# Nanobody variants against the Myb-like domain of yeast RNA polymerase I termination factor

The nanobody covers a mostly helical surface, with an adjoining loop, on the Myb-like domain of RNA polymerase I termination factor from Saccharomyces cerevisiae. Hydrophobic side chains lie there among acidic and basic ones. All structures and binding outcomes here are computed, and none has been tested by experiment.

Target sequence: KFTPSEENALDQFIEEYMKIRGLDRRQMCERIWSTDGVIRDGFWANISKVLPYRTRSSIYKHIRRKY

Starting binder, the first running best: EVQLVESGGGVVQPGGSLRLSCAASGFTSPPELMYWYRQAAGIERELIASIILGGGAAYVDSVKGRFTISRDNSENTMYLQMNSLRAEDTGLYYCAAPNRRVGGERGITEEYWGQGTLVTVSS

Structure prediction before any mutation:
């Protein structure tokens, strides 16, 4: 289970990711659920580094559940 | 052009401390994530610590409690305070940050890093 501090760190990263790229929430959700190439801009690789002791799969499943 | 320059490495005895610095330049705004890799001889780089723009830090178990990552966004600089150093911590330490290029290569190949700074822990 993800802790509140872990969830806050992931949320802050996503907020900054959105700010840098000019994305609103709908656009961010579309990227999170995209099957065609979201990894081309490195989103999943980068968010996985926010919690280096967690697996990419666990972070992927957690983020998709929230968005 | 984005540059990351590590400094602060050196030779220390087991139990000693070092503070590494990473000066980042060329970013149009502070990086959303900065992180440290280390690489021992003959091994792949391993991610050991990360810090997000808001200051949230995270560590792998092997360094947790001994290393502290921090950043100064006004100076665009990241630090790694390393305490209670062990021989196993010997290696090249690289700071890194994501490349913001959209539509490029896979994200795991889309990062910047510097030349590294050497840390040697010897008895």
């Amino acid at each position: 289970k993800f802790t509140p501090s872990e969830e806050n760190a992931l949320d802050q990263f996503i907020e900054e990711y959105m700010k840098i790229r000019g994305l609103d929430r709908r656009q961010m959700c579309e990227r999170i659920w995209s099957t065609d190439g979201v990894i081309r801009d490195g989103f999943w690789a980068n968010i996985s580094k926010v919690l280096p002791y967690r697996t990419r799969s666990s972070i992927y499943k957690h983020i998709r559940r929230k968005y | 052009e984005v540059q990351l320059v590590e400094s602060g490495g050196g030779v220390v005895q087991p139990g000693g401390s070092l503070r590494l610095s990473c000066a980042a330049s060329g970013f149009t705004s502070p990086p959303e994530l900065m992180y440290w890799y280390r690489q021992a001889a003959g091994i792949e780089r391993e991610l050991i610590a990360s810090i997000i723009l808001g200051g949230g830090a995270a560590y792998v178990d092997s360094v947790k409690g001994r290393f502290t990552i921090s950043r100064d966004n006004s100076e665009n600089t990241m630090y790694l305070q390393m305490n209670s150093l062990r021989a196993e911590d010997t290696g090249l330490y690289y700071c890194a940050a994501p490349n913001r290029r959209v539509g490029g290569e896979r994200g795991i190949t889309e990062e910047y890093w510097g030349q590294g700074t050497l840390v040697t822990v010897s008895s």

Residues are numbered sequentially along each chain, without an antibody numbering scheme. Every replacement is in the binder.

Mutant 1. Would you keep the S50->L + A58->L + E111->Q mutant or drop it? Prediction: Drop it; modelled binding suffers badly. Originally, binder S50 hydrogen-bonds to the backbone of target K49 and V50, binder A58 rests on target L51 and P52, and binder E111 forms a salt bridge with target K49. The mutant sits differently, with both leucines against target I20 and the glutamine hydrogen-bonded to target E16. Losing the original polar anchors may explain the move, but no single replacement can be blamed.

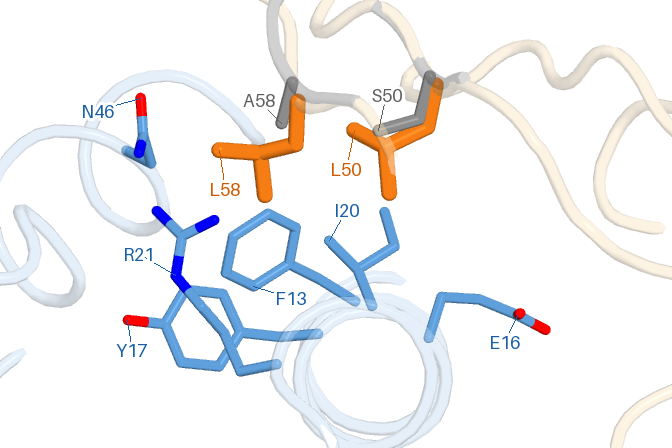
A58->L and S50->L near target F13, Y17 and I20, with the old binder overlaid on the new pose, old side chains gray, new ones orange and target residues blue. These views use one predicted model apiece and draw its polar contacts as dashes; the description keeps to bonds found in a majority of the models.

Mutant 2. Suppose someone swaps in E32->N + G104->Y. Is that an upgrade? Prediction: No, a large downgrade in expected binding. Binder E32, in CDR1, lies against target F13 and I20 and pairs with target R21, while binder G104, in CDR3, only grazes target R40. The mutant cannot be placed reliably, so the effects of lost charge and added bulk remain unresolved.

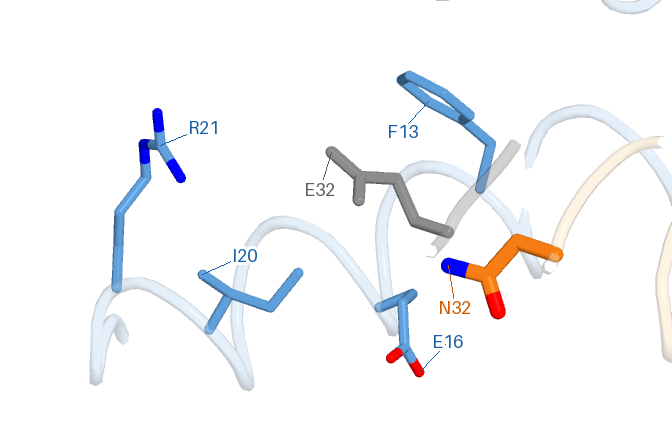
E32->N with target F13, E16, I20 and R21.

Mutant 3. Answer with up, down or flat: how does P98->L affect binding? Prediction: Down, and steeply, in the model. Binder P98, in CDR3, sits against target N46, and with leucine no dependable pose emerges. Proline restricts the backbone, so it may steady the loop in this particular sequence.

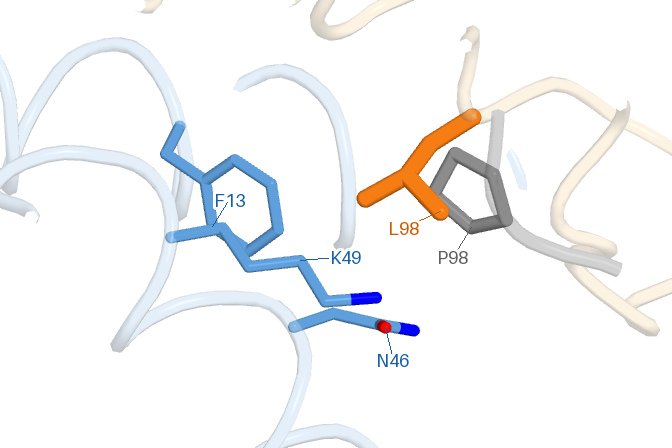
P98->L with target F13, N46 and K49.

Mutant 4. Does G54->R + G56->I + G107->P leave binding better or worse than the running best? Prediction: Better, as computed, and this becomes the running best. The three glycines offer little contact. In CDR2, binder R54 now lies along target Q12 and forms salt bridges with target E15 and E16, despite the like charge of target K19 nearby. Binder I56 covers target N8 and A9, while binder P107 only brushes target R40. The added charge pairing and packing in CDR2 plausibly account for the gain.

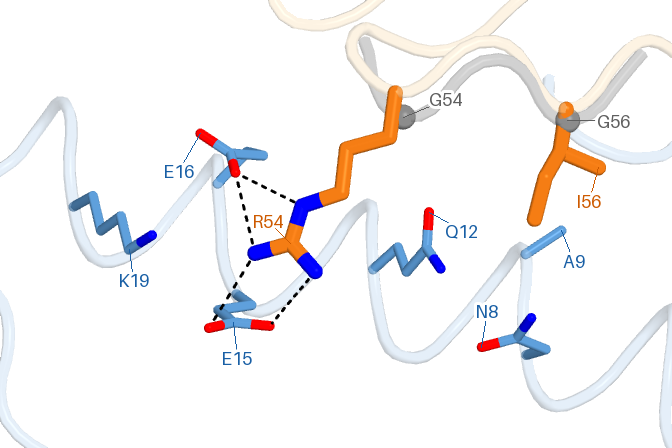
G54->R and G56->I with target N8, A9, Q12, E15, E16 and K19.

Mutant 5. Would you keep or drop P98->H + V102->Q + R106->L? Prediction: Either way; modelled binding hardly shifts, and the running best stands. Binder H98 adds a hydrogen bond to target N46 and reaches target K49, and binder L106 meets target R40. However, binder position 102 lets go of target R21, and binder E32 and L33 leave target F13. The gains and losses may cancel.

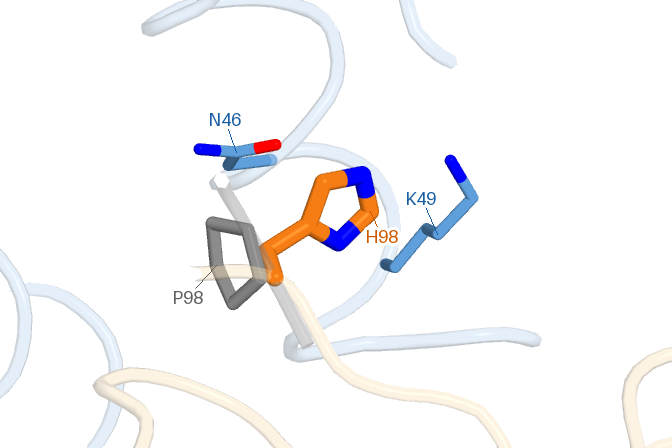
P98->H with target N46 and K49.

Mutant 6. Suppose R106->I goes in alone. Is that an upgrade? Prediction: No, more of a wash for expected binding, and it is not carried forward. Neither side chain at this CDR3 position holds a steady contact with the target. Small shifts elsewhere, including loss of the salt bridge between binder R54 and target E16, have no apparent net effect.

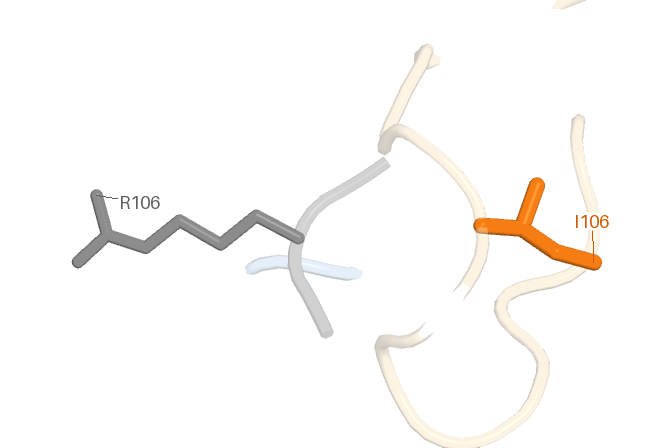
R106->I, with the old binder overlaid on the new pose.

Mutant 7. Up, down or flat: what does P107->G do to binding? Prediction: Up slightly in the model, giving a new running best. The proline only skims target R40, and the glycine has no steady partner, so contacts do not explain the gain. The running best now differs from the start only by binder R54 and I56, which ties the earlier improvement to that pair.

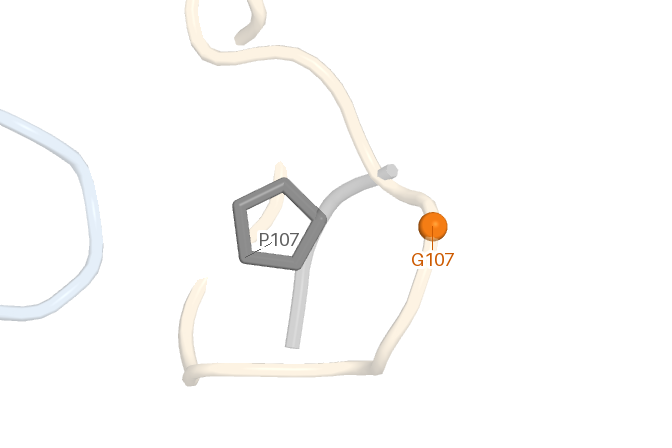
P107->G, with the old binder overlaid on the new pose.

Mutant 8. Tell me whether E32->I leaves binding better or worse than the running best. Prediction: Worse, as computed. Binder E32 here touches target F13 and I20, without its original salt bridge. Isoleucine keeps both and adds target E16 and Y17, but binder L33 loses target F13, binder I52 loses target A9, and binder R54 loses target Q12. A closer local fit may come at the expense of neighbouring packing.

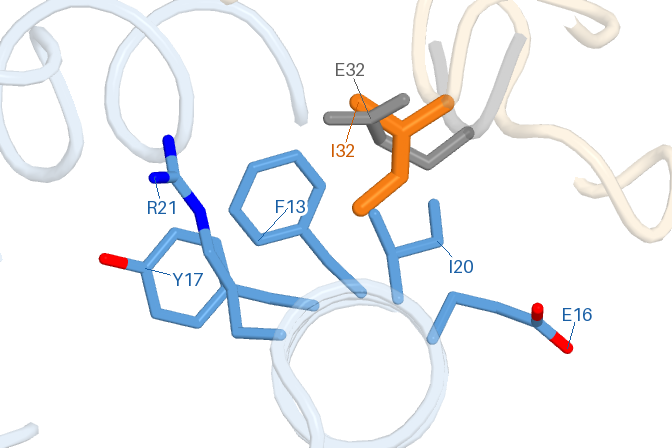
E32->I with target F13, E16, Y17, I20 and R21.

Mutant 9. Would you keep G107->P + T109->V or drop it? Prediction: Either way; expected binding is about the same, so the running best stays. Neither CDR3 position has a steady target contact before or after, which probably explains why a stiffer backbone and a lost hydroxyl matter little together.

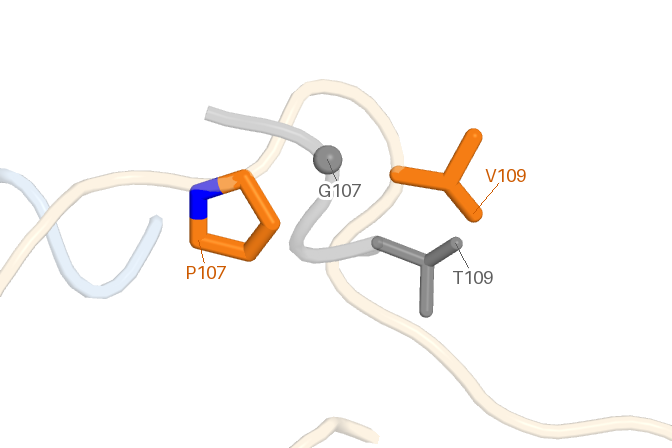
G107->P and T109->V, with no target residue close enough to be drawn.

Mutant 10. Suppose someone introduces P98->L + G107->P. Would that be an upgrade? Prediction: No, modelled binding is roughly level, and neither replacement is retained. Binder L98 rests on target N46 as the proline does, and binder P107 merely grazes target D41. The contrast with mutant 3 suggests that context matters: binder R54 and I56 may secure the pose enough to tolerate the leucine.

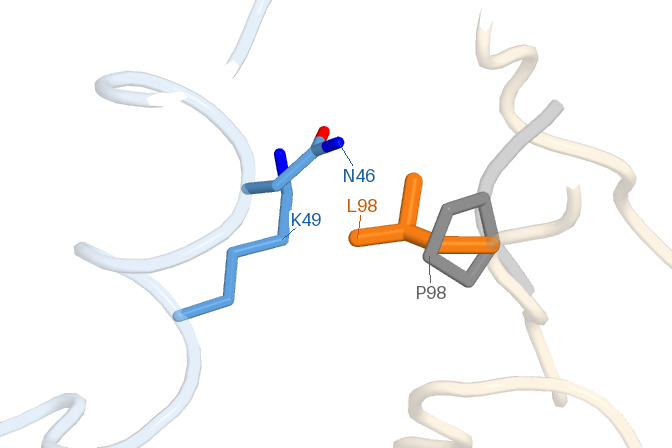
P98->L with target N46 and K49.

Mutant 11. Is binding up, down or flat with S50->V + I56->S + A58->W? Prediction: Far down in the model, with no trustworthy pose. Valine lacks the hydroxyl that binder S50 offers the target backbone, and serine has less surface than isoleucine to cover target N8 and A9. Tryptophan may also crowd target L51 and P52, where alanine fits. Any of these CDR2 replacements could contribute.

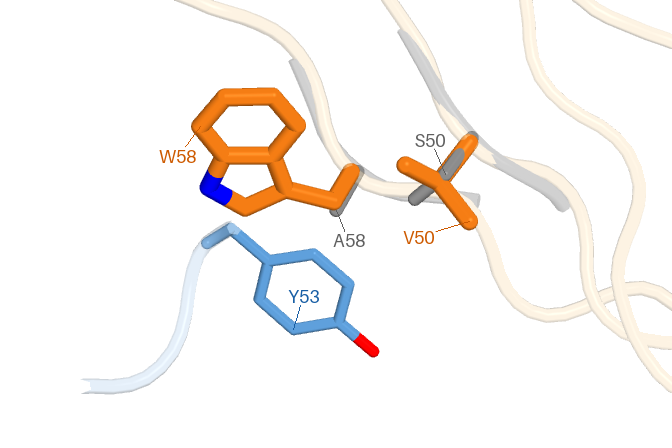
A58->W and S50->V near target Y53, with the old binder overlaid on the new pose.

Mutant 12. Does Y35->D + R101->K + G103->Y bind better or worse than the running best? Prediction: Much worse, as computed, and its placement is uncertain. Binder Y35, in CDR1, lies against target K49, whereas binder R101 and G103 only brush target D41 and R40, respectively. Losing the ring at binder position 35 is a reasonable suspect, even though aspartate complements lysine's charge, but that replacement is not tested alone.

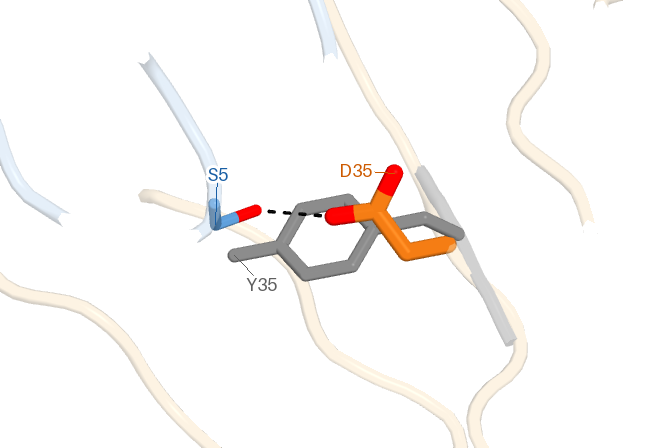
Y35->D near target S5, with the old binder overlaid on the new pose.

Mutant 13. Keep or drop R54->F + R100->Y + E111->K? Prediction: Drop it; expected binding suffers greatly, and no reliable pose remains. The replacements remove the binder's salt-bridge partners for target E15, E16 and K49, and alter the side chain resting on target I20. Binder K111 could also repel target K49. Lost charge complementarity is a likely cause.

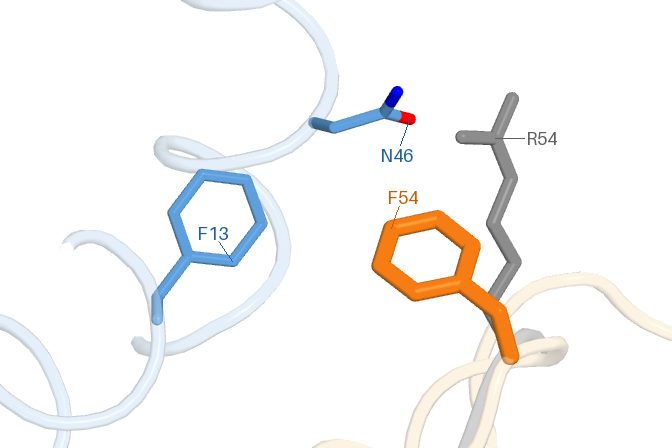
R54->F near target F13 and N46, with the old binder overlaid on the new pose.

Mutant 14. Suppose the binder takes I52->Y + R54->Y + N99->V. Is that an upgrade? Prediction: No, a severe downgrade in modelled binding, with no settled pose. Binder I52 nestles among target A9, Q12 and V50, where tyrosine may be too large. Binder Y54 cannot replace arginine's salt bridges. Binder N99 has no steady target contact, though replacing it could affect the shape of CDR3.

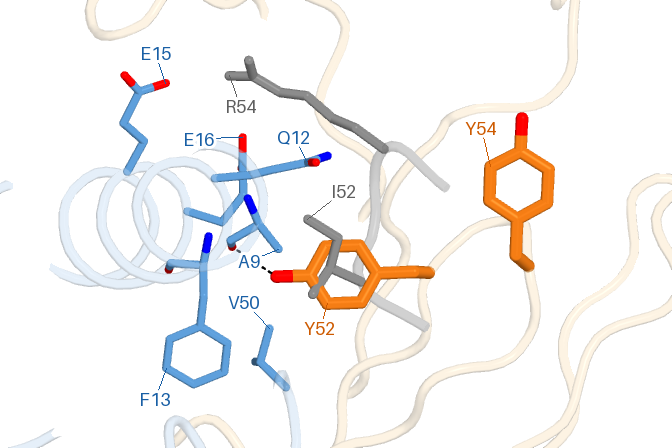
I52->Y and R54->Y with target A9, Q12, E15, E16 and V50.

Mutant 15. Answer with up, down or flat: how does E32->I + P98->L affect binding? Prediction: Up in the model, and this becomes the running best. Binder I32 keeps target F13 and I20 and adds target E16, while binder L98 extends from target N46 to target F13. Binder Y35 also gains a hydrogen bond to target K49, and binder T109 meets target Y17. Neither replacement helps in the earlier mutants, so the two appear to cooperate, perhaps by enclosing target F13 in a shared hydrophobic cluster.

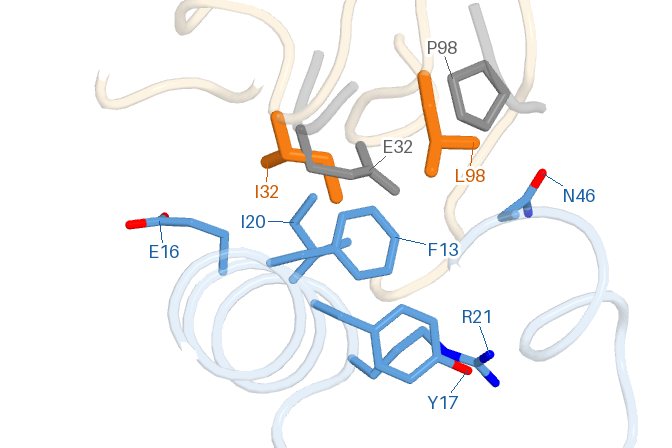
E32->I and P98->L with target F13, E16, Y17, I20 and N46.

Mutant 16. Tell me whether A58->S + V102->D + I108->E leaves binding better or worse. Prediction: Neither; computed binding looks about equal, and the running best stands. Binder S58 preserves the packing against target L51 and P52 and adds a hydrogen bond to the backbone of target V50, without evident net benefit. In CDR3, binder position 102 still has no steady partner, and position 108 still only skims target I20 and R21.

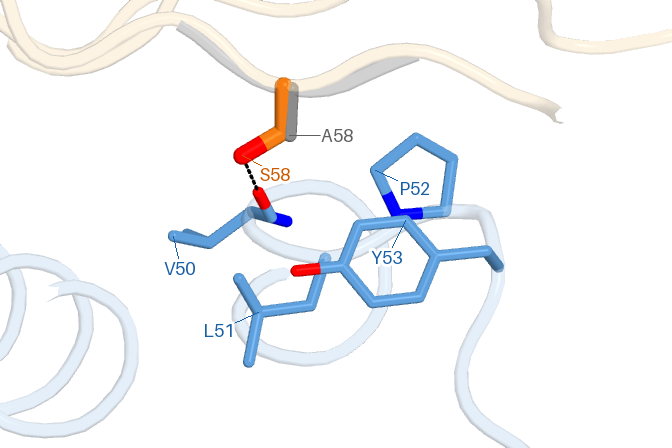
A58->S with target V50, L51, P52 and Y53.

The overall best is mutant 15, which carries E32->I + G54->R + G56->I + P98->L relative to the start. Its interface is modelled with confidence, and its predicted binding is far better than the starting binder's.

Final sequence: EVQLVESGGGVVQPGGSLRLSCAASGFTSPPILMYWYRQAAGIERELIASIILRGIAAYVDSVKGRFTISRDNSENTMYLQMNSLRAEDTGLYYCAALNRRVGGERGITEEYWGQGTLVTVSS

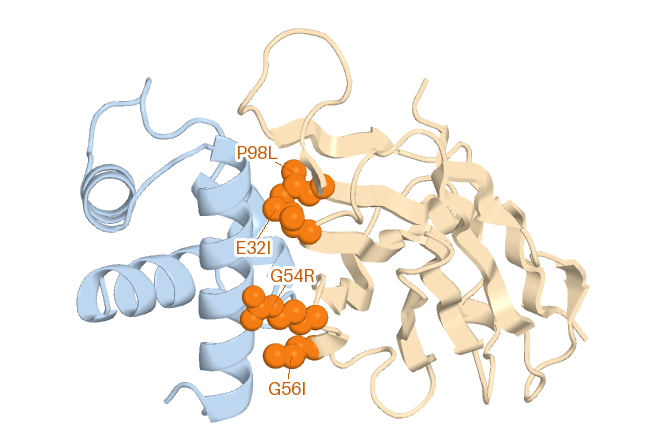
The whole final complex, with the target pale blue, the binder pale orange and the side chains that differ from the start as orange spheres.

On this target, the predictions favor arginine at binder position 54, facing target E15 and E16, together with isoleucine at binder position 56, over target N8 and A9. Around target F13 they favor the aliphatic side chains of binder I32, L33 and L98, with I32 and L98 introduced as a pair.

They also favor keeping three binder groups around target K49: the ring of Y35, the hydroxyl of S50 and the negative charge of E111. Binder position 52 appears to suit isoleucine, and binder position 58 a small alanine or serine beside target P52. These preferences are less certain because they come from combined replacements.

The predictions argue against bulkier side chains at binder positions 50, 52 and 58, and against removing or reversing the charges at 54 and 111. The replacements tried at binder positions 102, 106, 108 and 109 are tolerated but bring no predicted gain.